Client: What is the target?

Consultant: It is an AlpA family phage regulatory protein from Comamonas, possibly just one domain of it. The site is a mostly helical surface with adjoining loops, mixing hydrophobic and polar side chains.

Client: Here is the target sequence: MEATWRLQAVVIRLPELLRTLGISRSTVYLKINPGSKYYDRKFPKPIKLGNKAVGWLLHDVVSYVNELKKGY

And here is the starting nanobody: QVQLVESGGGLVQAGGSLRLSCAASGATSGITIMTWFRQAPGKEREFVAAVLWRSGSTTYLPSVKGRFTISRDNAKNTVYLQMSSLKPEDTAVYYCGGWARDPSRPGVLYLYWGQGTQVTVSS

Consultant: Numbering runs sequentially along each chain, not by an antibody scheme. None of these binders has been made or assayed, so every structure and outcome is a prediction.

Client: All the mutations are in the binder. What about threonine 32 to aspartate, in CDR1?

Consultant: Thr32 rests against target Thr20 and hydrogen-bonds to its backbone. The mutant shows a large predicted loss. No reliable pose emerges, perhaps because aspartate cannot donate the hydroxyl's hydrogen bond.

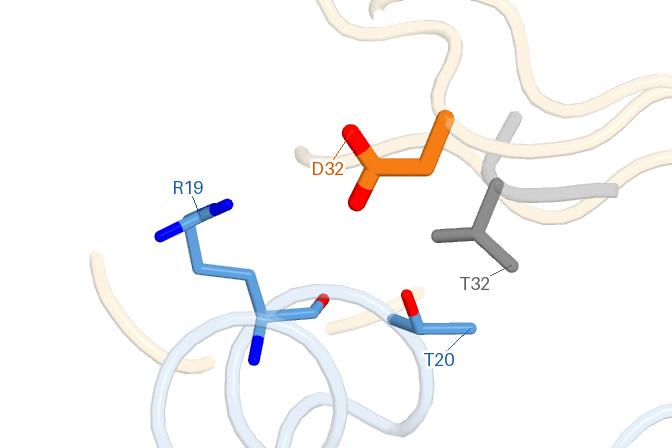
Threonine 32 to aspartate near target Arg19 and Thr20, with the old side chain gray, the new one orange and target residues blue. The close-ups each come from a single predicted structure, whose polar contacts are dashed; some don't hold up in repeat predictions, and the text doesn't count them.

Client: And glycine 107 to phenylalanine, in CDR3?

Consultant: Gly107 forms a backbone-to-backbone hydrogen bond with target Gly22. The modelled interaction gets much weaker, and the binder has no convincing placement. So close an approach probably leaves no room for a ring.

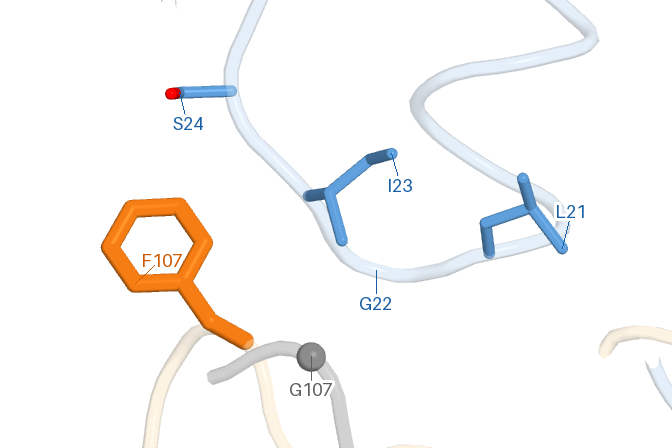
Glycine 107 to phenylalanine, with target Leu21, Gly22, Ile23 and Ser24.

Client: What about glycine 107 to alanine?

Consultant: This adds only a methyl beside that bond to Gly22. It scores below the current lead, again with an uncertain pose. The loop may need glycine's small size or its backbone freedom.

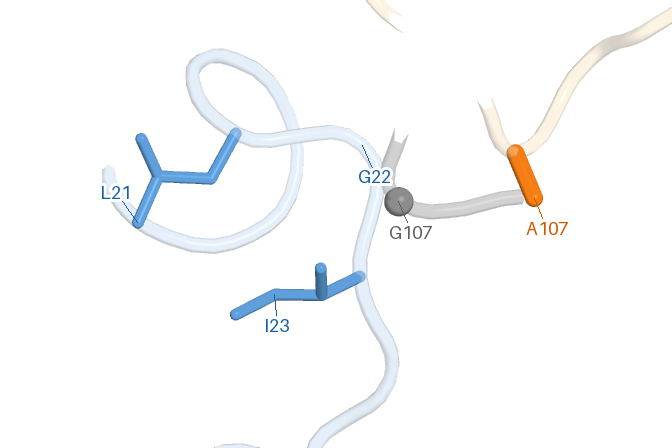
Glycine 107 to alanine, overlaid on the earlier pose, with target Leu21, Gly22 and Ile23.

Client: Leucine 52 to phenylalanine, in CDR2?

Consultant: Leu52 lies against target Glu16 and Leu58. The predicted effect is strongly negative. No dependable pose remains to inspect, but the rigid ring may be too bulky here.

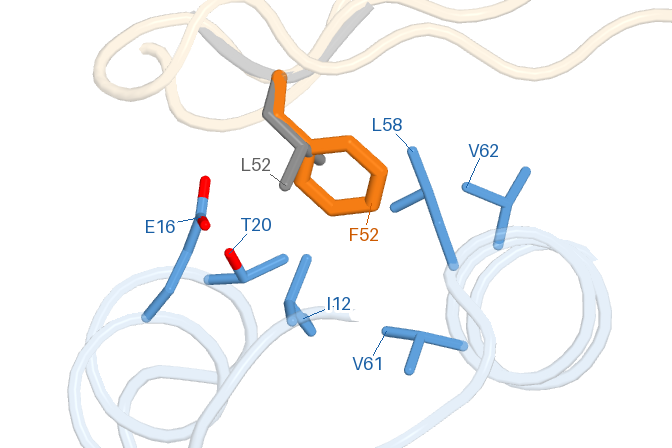
Leucine 52 to phenylalanine, overlaid on the earlier pose, with target Ile12, Glu16, Thr20, Leu58, Val61 and Val62.

Client: How does tryptophan 99 to asparagine fare?

Consultant: This CDR3 tryptophan covers target Val65, Leu68 and Lys69 and hydrogen-bonds to Asn66. The mutation gives a predicted gain, and the mutant becomes the current lead. Asn99 keeps only the Val65 contact, and binder Thr59 leaves target Val62. The contacts don't explain the gain, though a smaller residue might ease crowding.

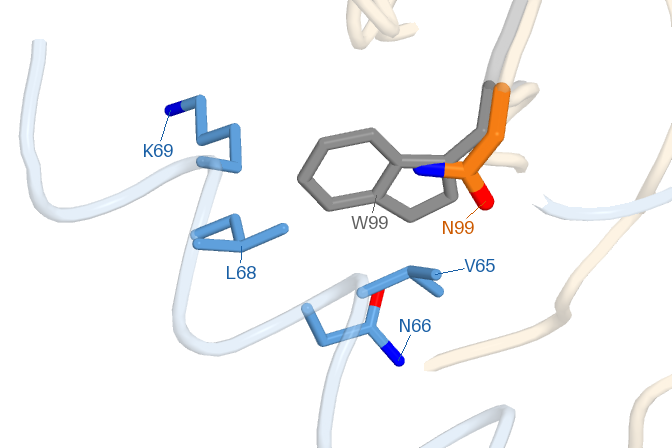
Tryptophan 99 to asparagine, with target Val65, Asn66, Leu68 and Lys69.

Client: And threonine 35 to asparagine, in CDR1?

Consultant: Thr35 only grazes target Val62. The modelled interaction gets stronger, so this mutation joins Asn99 in the current lead. Asn35 hydrogen-bonds to target Asn66, suggesting that its amide reaches a partner that threonine cannot.

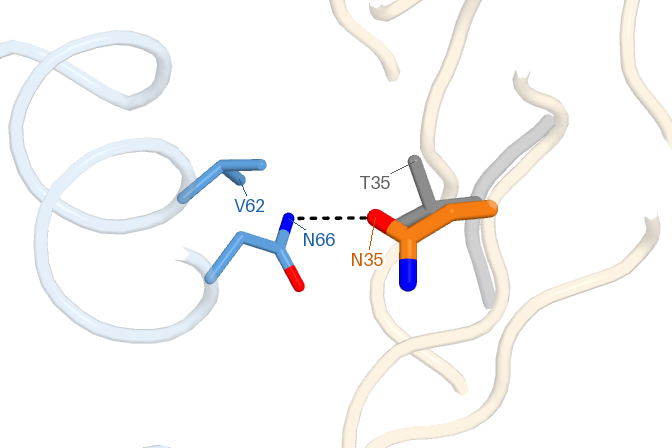
Threonine 35 to asparagine, with target Val62 and Asn66.

Client: What happens with asparagine 99 to serine?

Consultant: In the current lead, Asn99 touches target Val65 and now also hydrogen-bonds to Asn66. Serine is predicted to be harmful. It hardly reaches Val65 and loses the bond, so it is probably too short. Binder Ile33 and Leu111 gain contacts with target Val62 and Lys69 respectively, apparently without compensating.

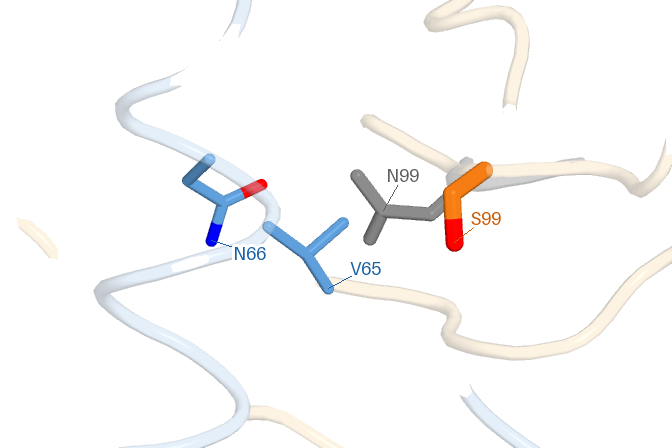
Asparagine 99 to serine, with target Val65 and Asn66.

Client: And going back, asparagine 99 to tryptophan?

Consultant: That replaces the same amide beside Val65 and Asn66, with Asn35 now present. It scores below the current lead. Trp99 contacts target Val65, Asn66 and Lys69 and hydrogen-bonds to Asn66, so broader contact need not mean a better fit.

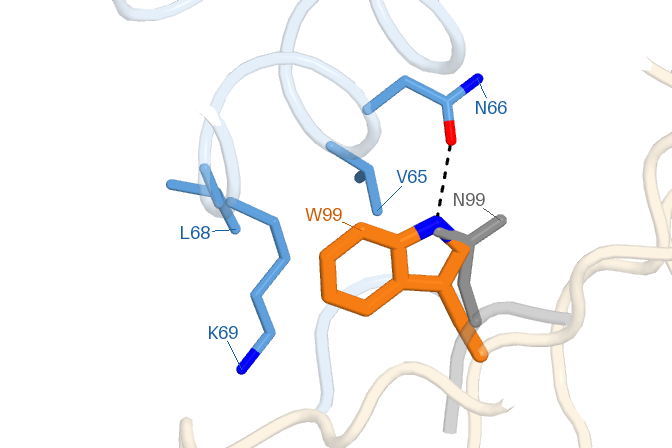
Asparagine 99 to tryptophan, with target Val65, Asn66, Leu68 and Lys69.

Client: What about leucine 111 to lysine, in CDR3?

Consultant: Leu111 just brushes target Asn66. The predicted effect is positive, and the current lead now carries Asn35, Asn99 and Lys111. The lysine hydrogen-bonds to Asn66, while Asn99 gives up its own bond there. A long, flexible donor probably suits this polar spot better than leucine.

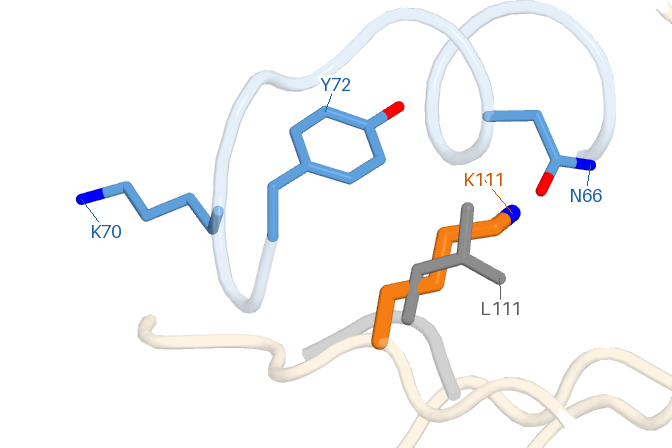
Leucine 111 to lysine, with target Asn66, Lys70 and Tyr72.

Client: Then lysine 111 to tyrosine?

Consultant: Lys111 holds that bond to Asn66. Replacing it brings a large predicted loss. Tyr111 instead leans on target Val65 and hydrogen-bonds to its backbone. Binder Ile33 gains target Val62, but binder Leu109 loses target Leu21, so the ring may disturb CDR3 as well as abandoning Asn66.

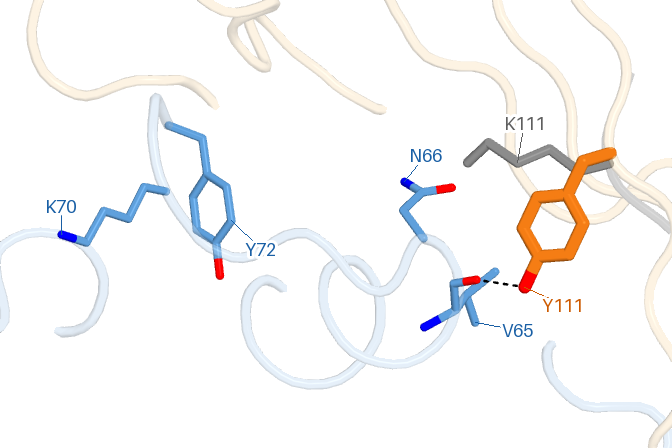
Lysine 111 to tyrosine, with target Val65, Asn66, Lys70 and Tyr72.

Client: Asparagine 99 to tyrosine?

Consultant: Asn99 now just sits against target Val65. With tyrosine, the modelled interaction gets weaker. Tyr99 touches Val65 and Asn66, hydrogen-bonding to the former's backbone and to the latter, and binder Phe47 and Leu61 reach target Trp5. However, Lys111 loses its bond to Asn66, possibly displaced by the ring.

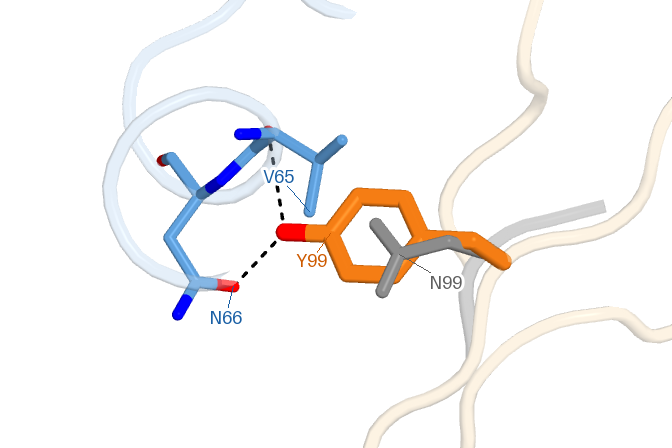
Asparagine 99 to tyrosine, with target Val65 and Asn66.

Client: How about lysine 111 to glycine?

Consultant: This removes the side chain bonded to target Asn66. The mutant scores far below the current lead. Gly111 scarcely meets target Lys69, which binder Trp113 now contacts, and binder Thr59 leaves target Val62. The missing bond and a looser loop may both contribute.

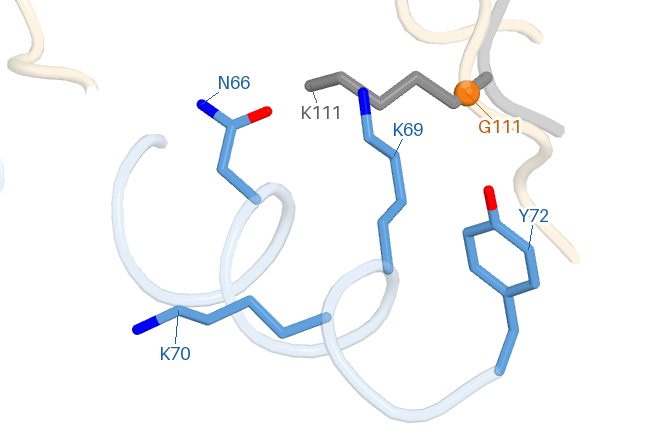
Lysine 111 to glycine, with target Asn66, Lys69, Lys70 and Tyr72.

Client: And asparagine 35 to tryptophan?

Consultant: In the current lead, Asn35 makes only faint contact with target Val62 and Asn66. Tryptophan is predicted to be very harmful. It presses against Val65 and Asn66, while binder Ile33 loses target Thr20 and Val65, and binder Thr59 loses Val62. Its bulk seems to wedge its neighbours off the target.

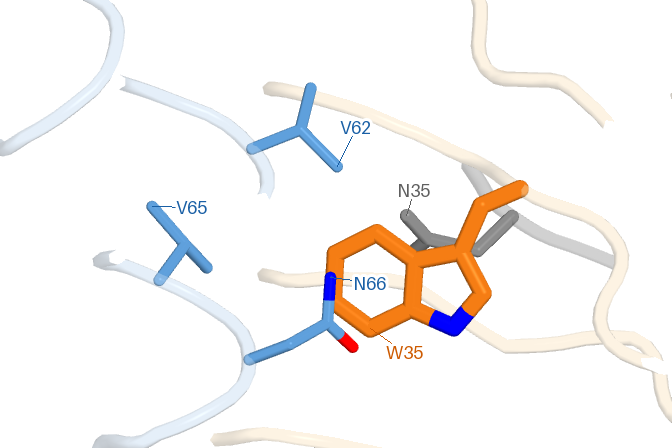
Asparagine 35 to tryptophan, with target Val62, Val65 and Asn66.

Client: What does arginine 54 to leucine do, in CDR2?

Consultant: Arg54 lies against target Arg19, putting like charges together. The mutation is predicted to be harmless but no real help, so the current lead stands. Leu54 almost loses touch with Arg19, while binder Phe37 gains target Leu68, and binder Phe47 gains target His59 and Leu68. Reduced repulsion may be offset by lost packing on Arg19.

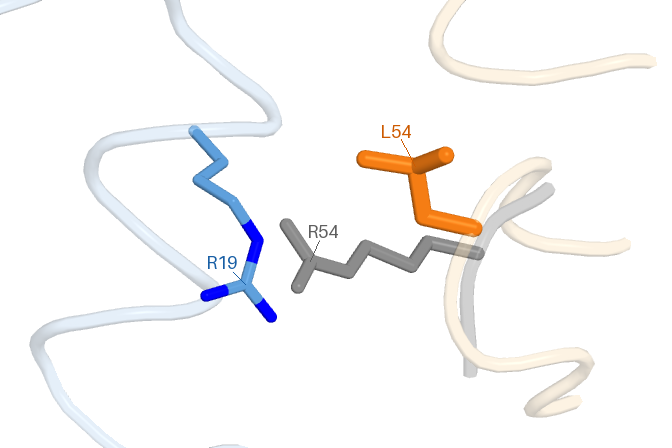
Arginine 54 to leucine, with target Arg19.

Client: Asparagine 99 to phenylalanine?

Consultant: Again the starting point is Asn99 against target Val65. The result is a predicted loss. Phe99 touches both Val65 and Asn66 with no other contact changing, so the cause is unclear, although all three aromatics here trail asparagine.

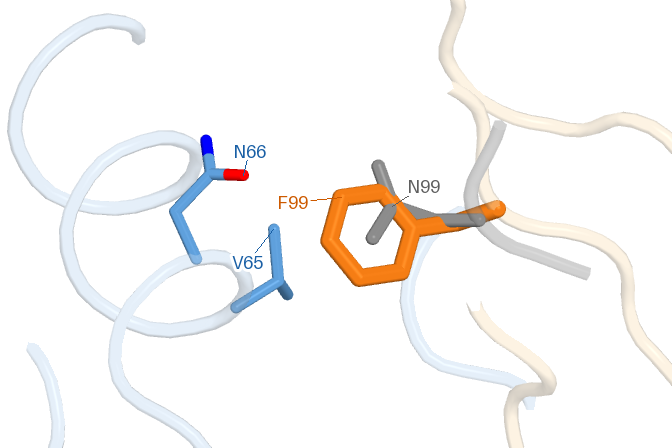
Asparagine 99 to phenylalanine, with target Val65 and Asn66.

Client: And serine 55 to arginine, in CDR2?

Consultant: Ser55 hydrogen-bonds to target Glu16. The predicted effect is negative. Arg55 packs against Glu16 and forms a salt bridge, but also approaches the like charge of target Arg19. Binder Leu52 loses target Ile12, and Asn99 takes over the Asn66 bond from Lys111. Repulsion and rearrangement probably outweigh the salt bridge.

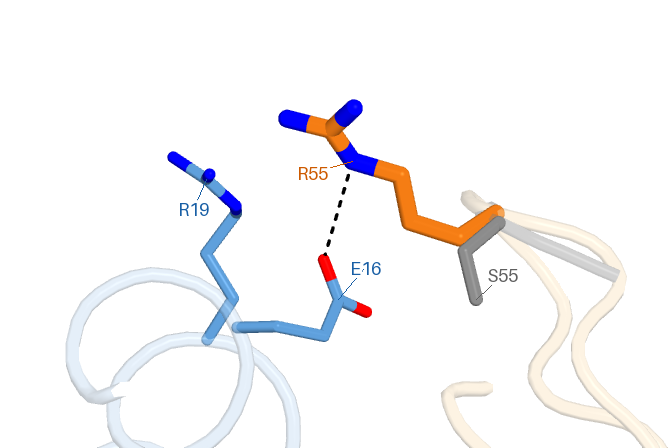
Serine 55 to arginine, with target Glu16 and Arg19.

Client: What about leucine 52 to valine?

Consultant: Leu52 currently spans target Ile12, Glu16 and Leu58. The modelled interaction gets weaker. Val52 reaches only Leu58, so it probably underfills the space. Elsewhere, binder Phe47 gains target His59, Asn99 bonds to target Asn66, and Lys111 shifts its bond to that residue's backbone.

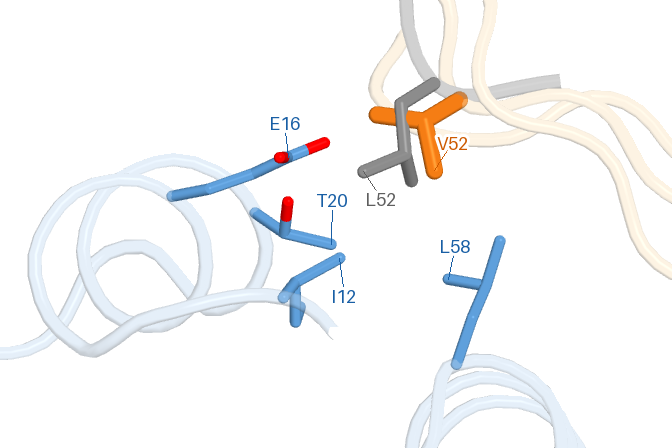
Leucine 52 to valine, with target Ile12, Glu16, Thr20 and Leu58.

Client: And threonine 32 to glycine?

Consultant: Thr32 still packs against target Thr20 and bonds to its backbone. Glycine causes a large predicted loss. It keeps no stable target contact, while binder Ile33 gains target Val62 and Lys111 shifts to the backbone of target Asn66. Together with the aspartate result, this suggests that threonine's hydroxyl and shape matter.

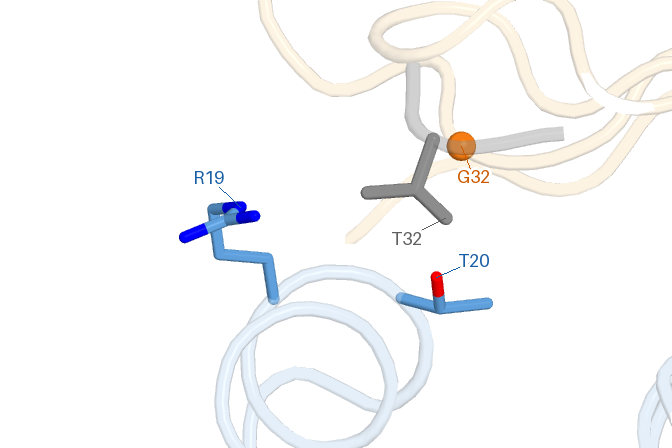
Threonine 32 to glycine, with target Arg19 and Thr20.

Client: Which design comes out best?

Consultant: The one combining tryptophan 99 to asparagine, threonine 35 to asparagine and leucine 111 to lysine. It scores far above the start, with moderate confidence in its predicted interface.

Its sequence is: QVQLVESGGGLVQAGGSLRLSCAASGATSGITIMNWFRQAPGKEREFVAAVLWRSGSTTYLPSVKGRFTISRDNAKNTVYLQMSSLKPEDTAVYYCGGNARDPSRPGVLYKYWGQGTQVTVSS

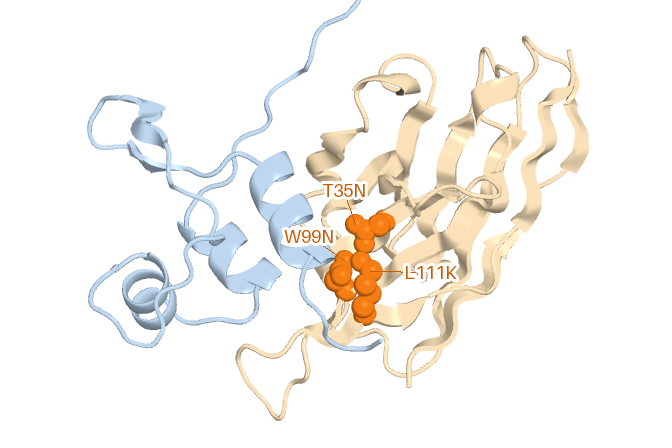
The final complex, with the target pale blue, the binder pale orange and the side chains that differ from the start as orange spheres.

Client: So what does this target want from a binder?

Consultant: The predictions favor keeping Thr32 against target Thr20, Gly107 backbone-bonded to target Gly22, and a small hydrogen-bonding residue, Ser55, at target Glu16. Leu52 appears the right size for target Ile12, Glu16 and Leu58. Binder Ile33, Phe47, Ala50, Thr59 and Leu109 cover the hydrophobic surface formed by target Leu21, Leu58, Val62 and Val65, though no mutant probes them directly.

Around target Val65 and Asn66, the predictions favor moderate-sized amides at binder positions 35 and 99 and a long, flexible donor, lysine, at 111. Position 54 tolerates either arginine or leucine. They argue against aromatic rings at 35, 52, 99, 107 and 111, shortened side chains at 32, 52, 99 and 111, even a methyl at 107, aspartate at 32, and arginine at 55, close to target Arg19.